The target is the cation tolerance protein CutA from Thalassospira.

Target sequence: MVMAYVTVPDMDCARKIARSALGARLAACANILPSMTSVYEWNGEVEEASETVLLLKTEKQIFSKLQAHVLDIHPYDTPCVLEVPLGRINDGYAAWLHQQVS

Starting nanobody, numbered sequentially along the chain: EVQLVESGGGLVQPGGSLTLSCAASGFTVSISIVAWYRQAPGKKRELVAAIYRNDYIKYMDSVKGRFTISRDNAKNSVYLQMNSLRAEDTAVYYCARERFFYGVVDSWGQGTLVTVSS

Predicted complex (target, then binder):
């Protein structure tokens, strides 16, 4: 099991990507964290921006296809779509997740 | 050289409409992130609307349903249609190019003044 960690500009974008990924059966569910502060350096200054975090749960063998799908529809020039490997998960949830992406 | 040239600002009555234009050169708007920001006197510059790659569009809450951002790829231009204008919309409006991800502005236009007053 893995999560895709995806940063997006807002909730509406997160919902659009989530619905597309679930509809294609590339992710079992999405969790959307509506407010996140990105901190970064630009032109010698440390800047902040408000963004949204989208988490997509899927199986490890599906991740590359999920990543390609999200990258294709992502609005950024340089999107963030990272794999977060998962260790142990409870059996009932793992079985449910498998059914969603089968 | 990247340039962004705004036009279309002016004086308008409450409830009126204006269309702002941003003519871009040195880059292609259809594959870029282009945004409108505004700054009222004594306030921080704030995002108004952005058009992203794949035509994803973001608006600030207070302008949703009143403002529309669009682009004309043939003219390499971005527009802000402003309807139902209010006194609180009075500001200098700036066209900007964002790069990489949200909020990273690498180029600003000179600004165009919009005044909403009776």
């Amino acid at each position: 099991m893995v999560m895709a960690y995806v940063t997006v500009p807002d909730m509406d974008c997160a919902r659009k990507i989530a619905r597309s990924a679930l509809g294609a059966r590339l992710a079992a569910c999405a969790n959307i964290l509506p407010s996140m502060t990105s901190v970064y350096e630009w032109n010698g200054e440390v800047e902040e921006a408000s963004e949204t975090v989208l988490l997509l749960k899927t199986e490890k063998q599906i991740f590359s296809k999920l990543q390609a799908h999200v990258l294709d529809i992502h609005p950024y020039d340089t999107p963030c779509v990272l794999e977060v490997p998962l260790g142990r998960i409870n059996d009932g949830y793992a079985a449910w997740l498998h059914q969603q992406v089968s | 050289e990247v340039q962004l040239v705004e036009s279309g600002g002016g004086l308008v009555q409450p409830g009126g409409s204006l269309t702002l234009s941003c003519a871009a050169s040195g880059f292609t708007v259809s594959i870029s992130i282009v945004a409108w920001y505004r700054q009222a006197p004594g306030k921080k510059r704030e995002l108004v609307a952005a058009i992203y790659r794949n035509d994803y569009i973001k608006y600030m809450d207070s302008v949703k349903g009143r403002f529309t951002i669009s682009r004309d790829n043939a003219k390499n231009s971005v527009y802000l249609q402003m309807n139902s204008l209010r006194a609180e919309d009075t500001a200098v409006y700036y066209c900007a190019r964002e790069r990489f991800f949200y909020g990273v502005v690498d180029s600003w236009g000179q600004g165009t003044l919009v005044t909403v007053s009776s």

The structures and binding effects described here, however plausible, are computed predictions, not measurements.

True or false: the Y52N/Y56N variant would outperform the starting design, our first baseline, in binding the target.

Prediction: False, it would underperform by a wide margin. In the binder's CDR2 loop, Tyr52 rests against target Pro9, Pro75 and Tyr76. Binder Tyr56 touches both prolines and hydrogen-bonds to target Asp10 and the Cys13 backbone. The variant cannot be placed reliably, but small, polar asparagines probably cannot cover prolines as aromatic rings do. Both tyrosines stay.

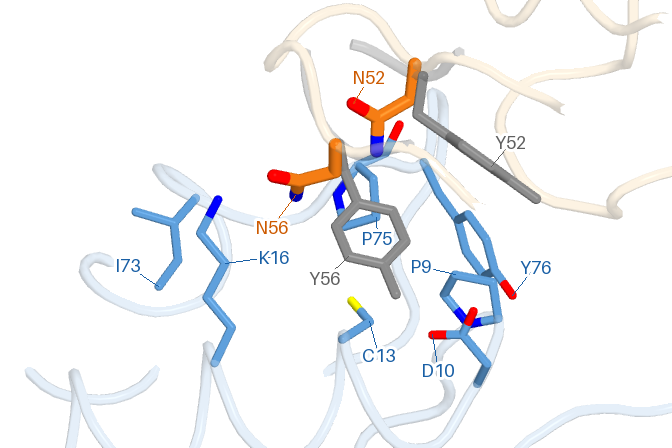
Y52N and Y56N overlaid on the baseline pose near target Pro9, Asp10 and Pro75, with old side chains gray, new ones orange and target residues blue. Each close-up shows one of several predicted models, with close polar atoms joined by dashes; some don't hold up in repeat predictions, and the text doesn't count them.

Would you expect R53E with D106E to loosen this binder's hold on the target?

Prediction: Yes, it loosens greatly. Binder Arg53 only brushes target Pro75, Tyr76 and Asp77, and binder Asp106 grazes target Trp42. No dependable pose emerges for the variant. A glutamate at 53 might repel Asp77, though the two mutations cannot be judged separately. Neither is kept.

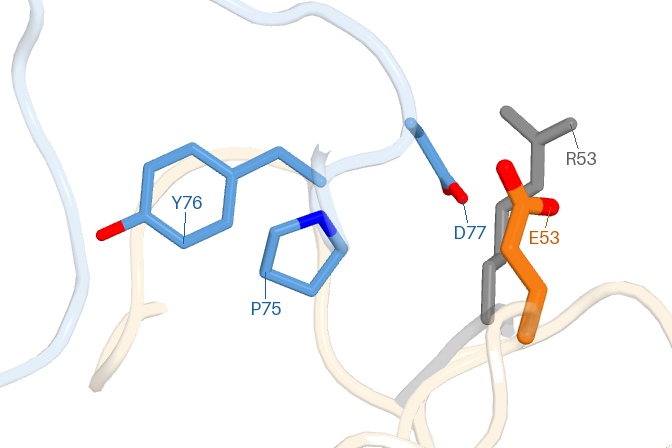
R53E overlaid on the baseline pose beside target Pro75, Tyr76 and Asp77.

Does the Y52W variant gain or lose affinity for the target?

Prediction: It loses affinity. Tryptophan is aromatic too, but its double ring may fit poorly where tyrosine meets target Pro9, Pro75 and Tyr76. The variant's pose is too uncertain to confirm this, and the baseline stands.

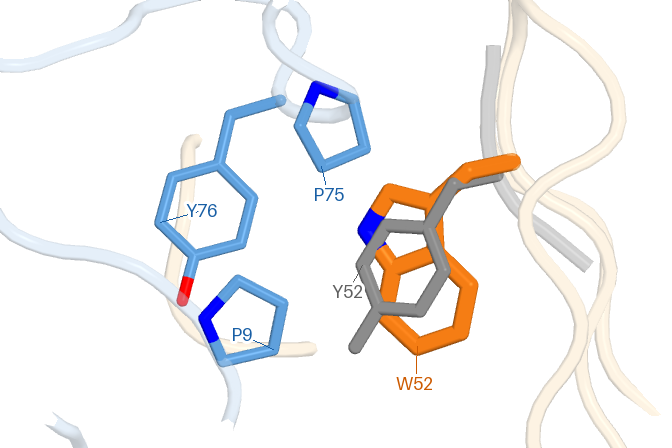
Y52W beside target Pro9, Pro75 and Tyr76.

True or false: N54G with V104P would bind better than the baseline.

Prediction: False, it would bind far worse. Binder Asn54 hydrogen-bonds to the backbone of target Asp72 and His74, while Val104, in the binder's CDR3, lies against target Tyr40 and Trp42. Glycine has no side chain to offer, and proline may bend the loop, but without a trustworthy pose either explanation is tentative. Both mutations are dropped.

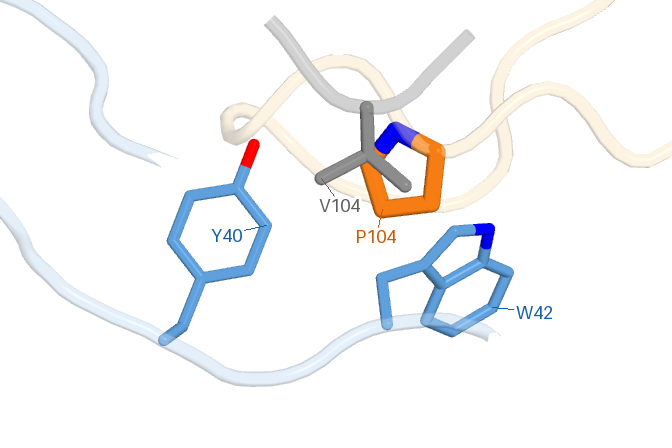
V104P beside target Tyr40 and Trp42.

Would you expect I31Y with R99Y to weaken the hold?

Prediction: Yes, it weakens sharply. Binder Ile31, in CDR1, hardly reaches target Asp77, whereas binder Arg99 forms a salt bridge with it. Neutral tyrosine cannot replace that charge pairing, which is a plausible cause, although added bulk at 31 could also matter. The new contacts cannot be assigned, and the baseline remains.

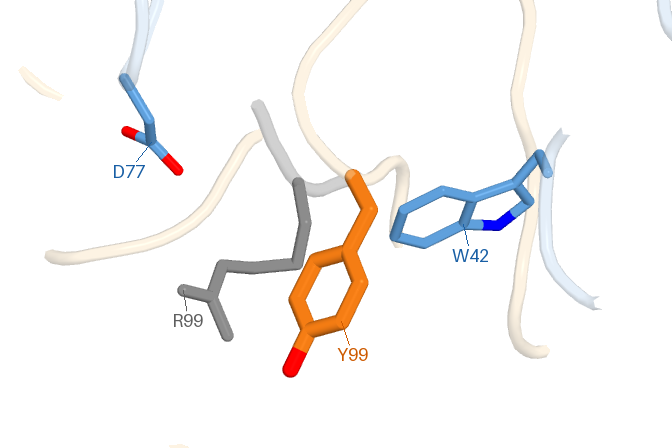
R99Y near target Trp42 and Asp77.

Does pairing Y52L with D106I raise or lower affinity?

Prediction: Neither; affinity is about the same. Binder Leu52 keeps target Pro75 and Tyr76 but gives up Pro9, while binder Ile106 settles against target Trp42. Binder Lys58 trades a hydrogen bond to the target's Pro9 backbone for a salt bridge with Asp10. Target Asp77 loses its salt bridge to binder Arg99 and a backbone pairing with binder Phe100. Gains and losses may cancel, and this step is not carried forward.

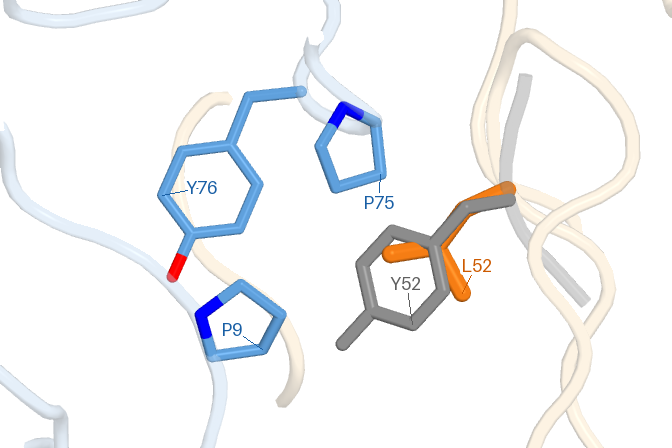
Y52L beside target Pro9, Pro75 and Tyr76.

True or false: the N54H variant would outperform the baseline.

Prediction: True, it would outperform it. Like asparagine, histidine hydrogen-bonds to the backbone of target Asp72. It gives up the bond to target His74, but its ring now lies against Asp72 and Ile73. This helix end seems to suit a side chain that offers both a polar group and a flat packing surface. His54 joins the baseline.

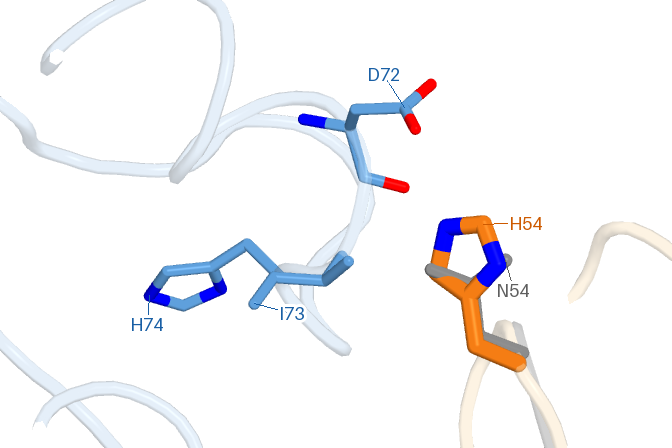
N54H beside target Asp72, Ile73 and His74.

Would you expect F100W with Y102S to loosen the binder's grip?

Prediction: No, the grip is essentially unchanged. In CDR3, binder Trp100 still meets target Trp42 and adds Thr78, with its backbone pairing shifting from Asp77 to Thr78. Binder Tyr102 contacts target Ser38, Tyr40 and Glu51, whereas serine contacts Pro9 and Tyr76. The loop appears to rearrange without net benefit, so neither mutation is adopted.

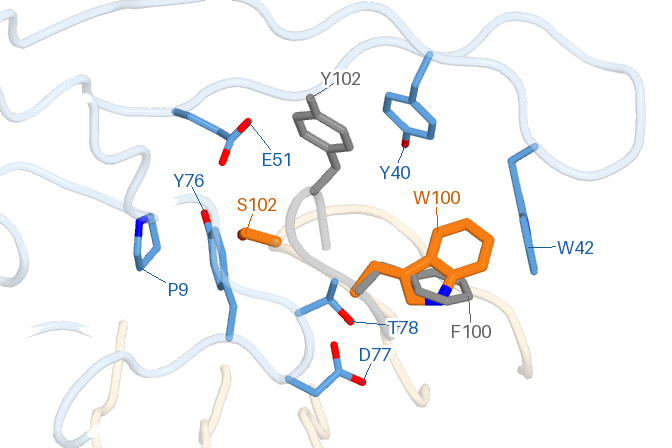
F100W and Y102S among target Pro9, Trp42, Glu51, Tyr76 and Thr78.

Does the R53L/G103K variant gain or lose affinity?

Prediction: It gains affinity. Binder Leu53 preserves arginine's backbone hydrogen bond with target Pro75 and its packing against Pro75 and Asp77, and adds Tyr76. A compact hydrophobic side chain may suit those rings. Binder Lys103 only skims target Tyr40, where glycine makes no lasting contact. Elsewhere, binder Lys58 swaps its bond to target Pro9 for a salt bridge with Asp10, and binder Tyr102 picks up target Pro9 and Ser50. The credit cannot be divided, and both mutations enter the baseline.

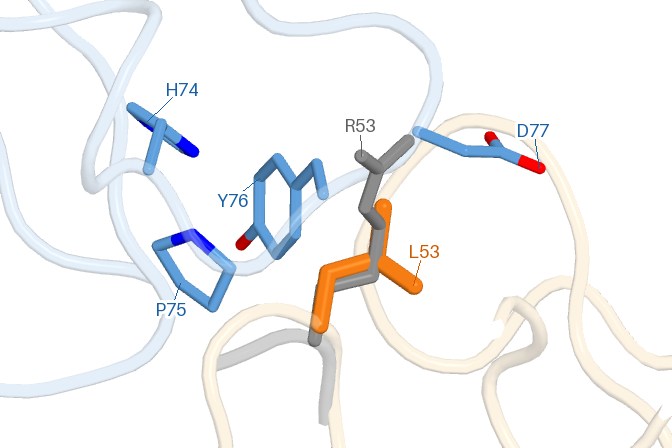
R53L beside target Pro75, Tyr76 and Asp77.

True or false: Y56K with Y102R would improve on the baseline's binding.

Prediction: False, it would fall far short. Binder Tyr56 packs and hydrogen-bonds around target Asp10 and Cys13, and binder Tyr102 spans target Pro9, Ser50, Glu51 and Tyr76. Positive charges look attractive near these acids, but flexible chains probably replace the rings poorly. The variant finds no convincing pose and is set aside.

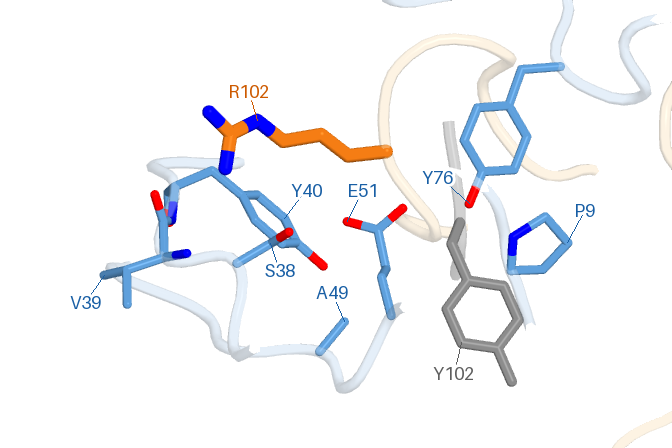
Y102R overlaid on the baseline pose near target Pro9, Glu51 and Tyr76.

Would you expect K58R with K103V to loosen the hold?

Prediction: Yes, it loosens. Binder Arg58 retains the salt bridge with target Asp10 and adds packing there and at Pro9, while binder Val103 reaches target Tyr76. However, binder Leu53 loses Tyr76, and binder Phe100 loses its backbone pairing with target Asp77 and Thr78. These indirect losses may outweigh the added contacts. The lysines stay.

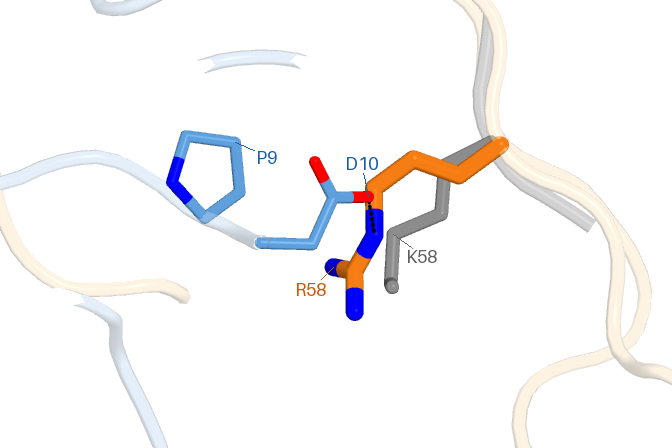
K58R beside target Pro9 and Asp10.

Does affinity rise or fall with Y102L and K103M?

Prediction: It falls steeply. Binder Leu102 touches target Tyr40 and Glu51 but lacks tyrosine's contacts with Pro9, Ser50 and Tyr76, and binder Met103 finds no stable partner. Binder Ile33 and Leu53 also come away from Tyr76. Poorer coverage of that target ring could contribute, since the earlier serine variant touches it and ties. This step is discarded.

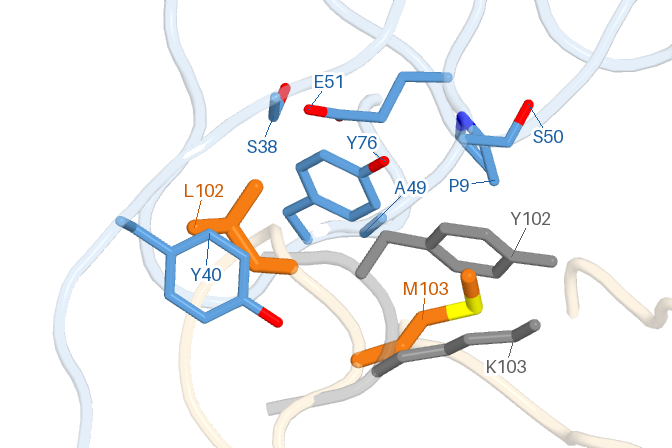
Y102L and K103M near target Pro9, Tyr40, Glu51 and Tyr76.

True or false: the L53Q/D106S variant would bind more tightly than the baseline.

Prediction: False, it would bind less tightly. Binder Gln53 keeps the backbone bond and packing with target Pro75, but loses Tyr76 and Asp77. Binder Ser106 scarcely reaches target Trp42, which aspartate rests against. Packing thins at both sites, so either could be responsible, and the baseline is unchanged.

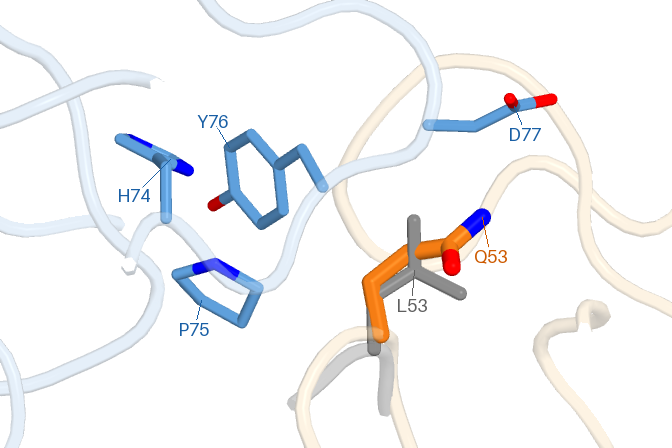
L53Q beside target Pro75, Tyr76 and Asp77.

Would you expect I31T with I33M to loosen the hold?

Prediction: No, it tightens. In the binder's CDR1, position 31 has no lasting target contact before or after. Binder Met33 keeps isoleucine's contact with target Tyr76 and extends to Asp77, against which binder Arg99 now also packs. Binder Tyr52 and Leu53 lose Tyr76, and Phe100 loses a backbone pairing with Asp77. Methionine's longer reach is a plausible benefit, though this step does not isolate it. Both mutations are carried forward.

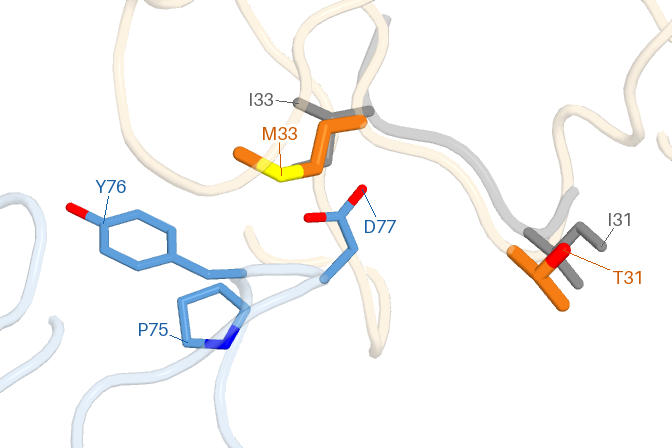
I31T and I33M with target Pro75, Tyr76 and Asp77.

Does the Y102F variant gain or lose affinity?

Prediction: Neither; affinity is roughly unchanged. Both rings lie against target Pro9 and Tyr76. The variant adds a hydrogen bond from its backbone to Tyr76 and restores binder Tyr52's contact there, with no clear benefit. The hydroxyl at 102 appears dispensable, but the baseline keeps its tyrosine.

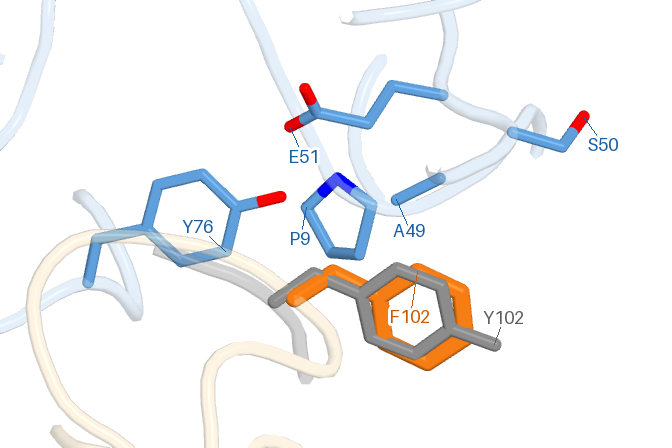
Y102F near target Pro9, Glu51 and Tyr76.

True or false: L53F with R99H would outperform the baseline.

Prediction: False, it would underperform badly. Binder Phe53 makes the same contacts as leucine with target Pro75 and Asp77. Binder His99, shorter than arginine and mostly uncharged, loses the salt bridge and only grazes Asp77. That makes position 99 the likelier cause, although phenylalanine's bulk cannot be excluded. Neither mutation is retained.

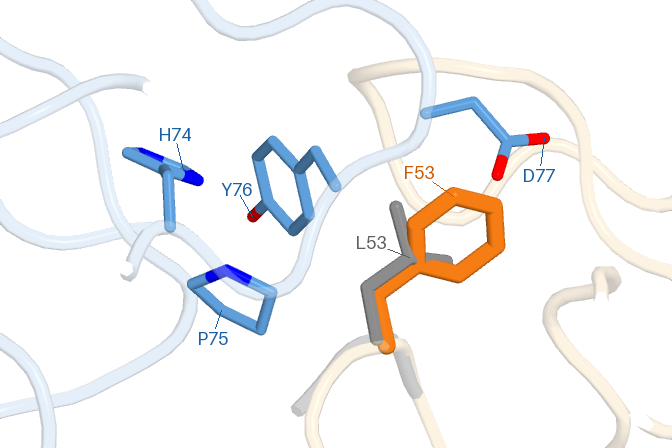
L53F beside target Pro75, Tyr76 and Asp77.

Would you expect Y52F with Y56L to weaken binding?

Prediction: Yes, it weakens greatly. Binder Phe52 keeps target Pro75 and adds Tyr76. Binder Leu56 still touches target Pro9, Cys13 and Pro75, but loses Asp10 and the hydrogen bond to the Cys13 backbone. Packing also thins around target Asp72 and Asp77. The missing hydroxyl at 56 may matter most, and the pair is rejected.

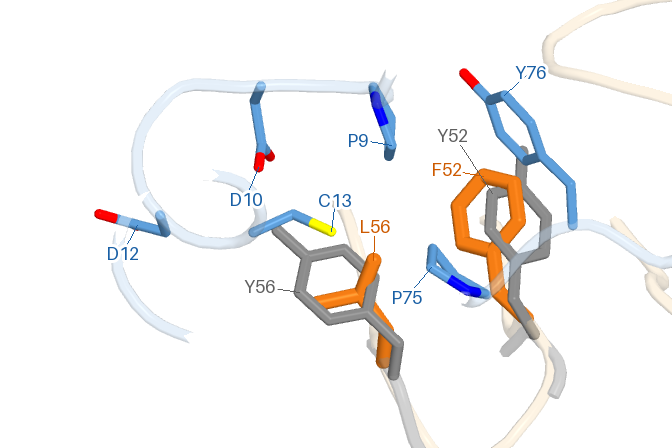
Y52F and Y56L among target Pro9, Asp10, Cys13, Pro75 and Tyr76.

The best design carries I31T, I33M, R53L, N54H and G103K. It is predicted to bind far better than the starting design, with moderate confidence in its modelled interface.

Final sequence: EVQLVESGGGLVQPGGSLTLSCAASGFTVSTSMVAWYRQAPGKKRELVAAIYLHDYIKYMDSVKGRFTISRDNAKNSVYLQMNSLRAEDTAVYYCARERFFYKVVDSWGQGTLVTVSS

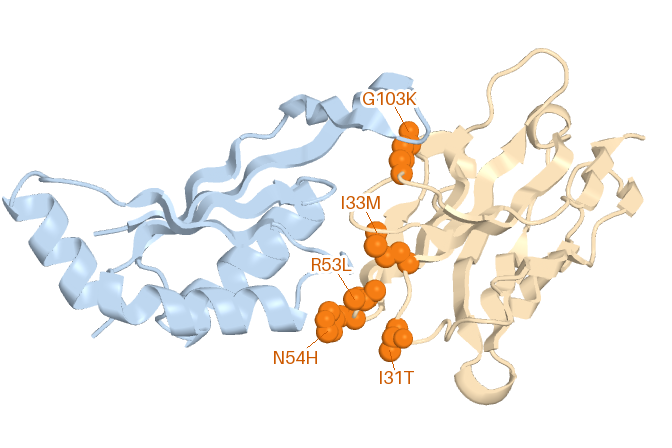
The final complex, with the target pale blue, the binder pale orange and the mutated side chains as orange spheres.

The predictions favor a binder that covers the target's Pro75, Tyr76 and Asp77 while satisfying nearby polar groups. On the binder, that means methionine at 33, leucine at 53, a ring that can hydrogen-bond at 54, and tyrosine at 56. Arg99 and Lys58 supply positive partners for target Asp77 and Asp10, respectively. Binder aromatics at 100 to 102, together with Val104, cover target Pro9, Tyr40, Trp42 and Tyr76.

The predictions disfavor tryptophan at binder position 52, and variants that replace Tyr56 or Arg99, put glutamate or glutamine at 53, use leucine or arginine at 102, or introduce proline at 104. Most of these lessons come from paired mutations, so the clearest are to prefer histidine over asparagine at 54, to prefer tyrosine over tryptophan at 52, and to allow either tyrosine or phenylalanine at 102.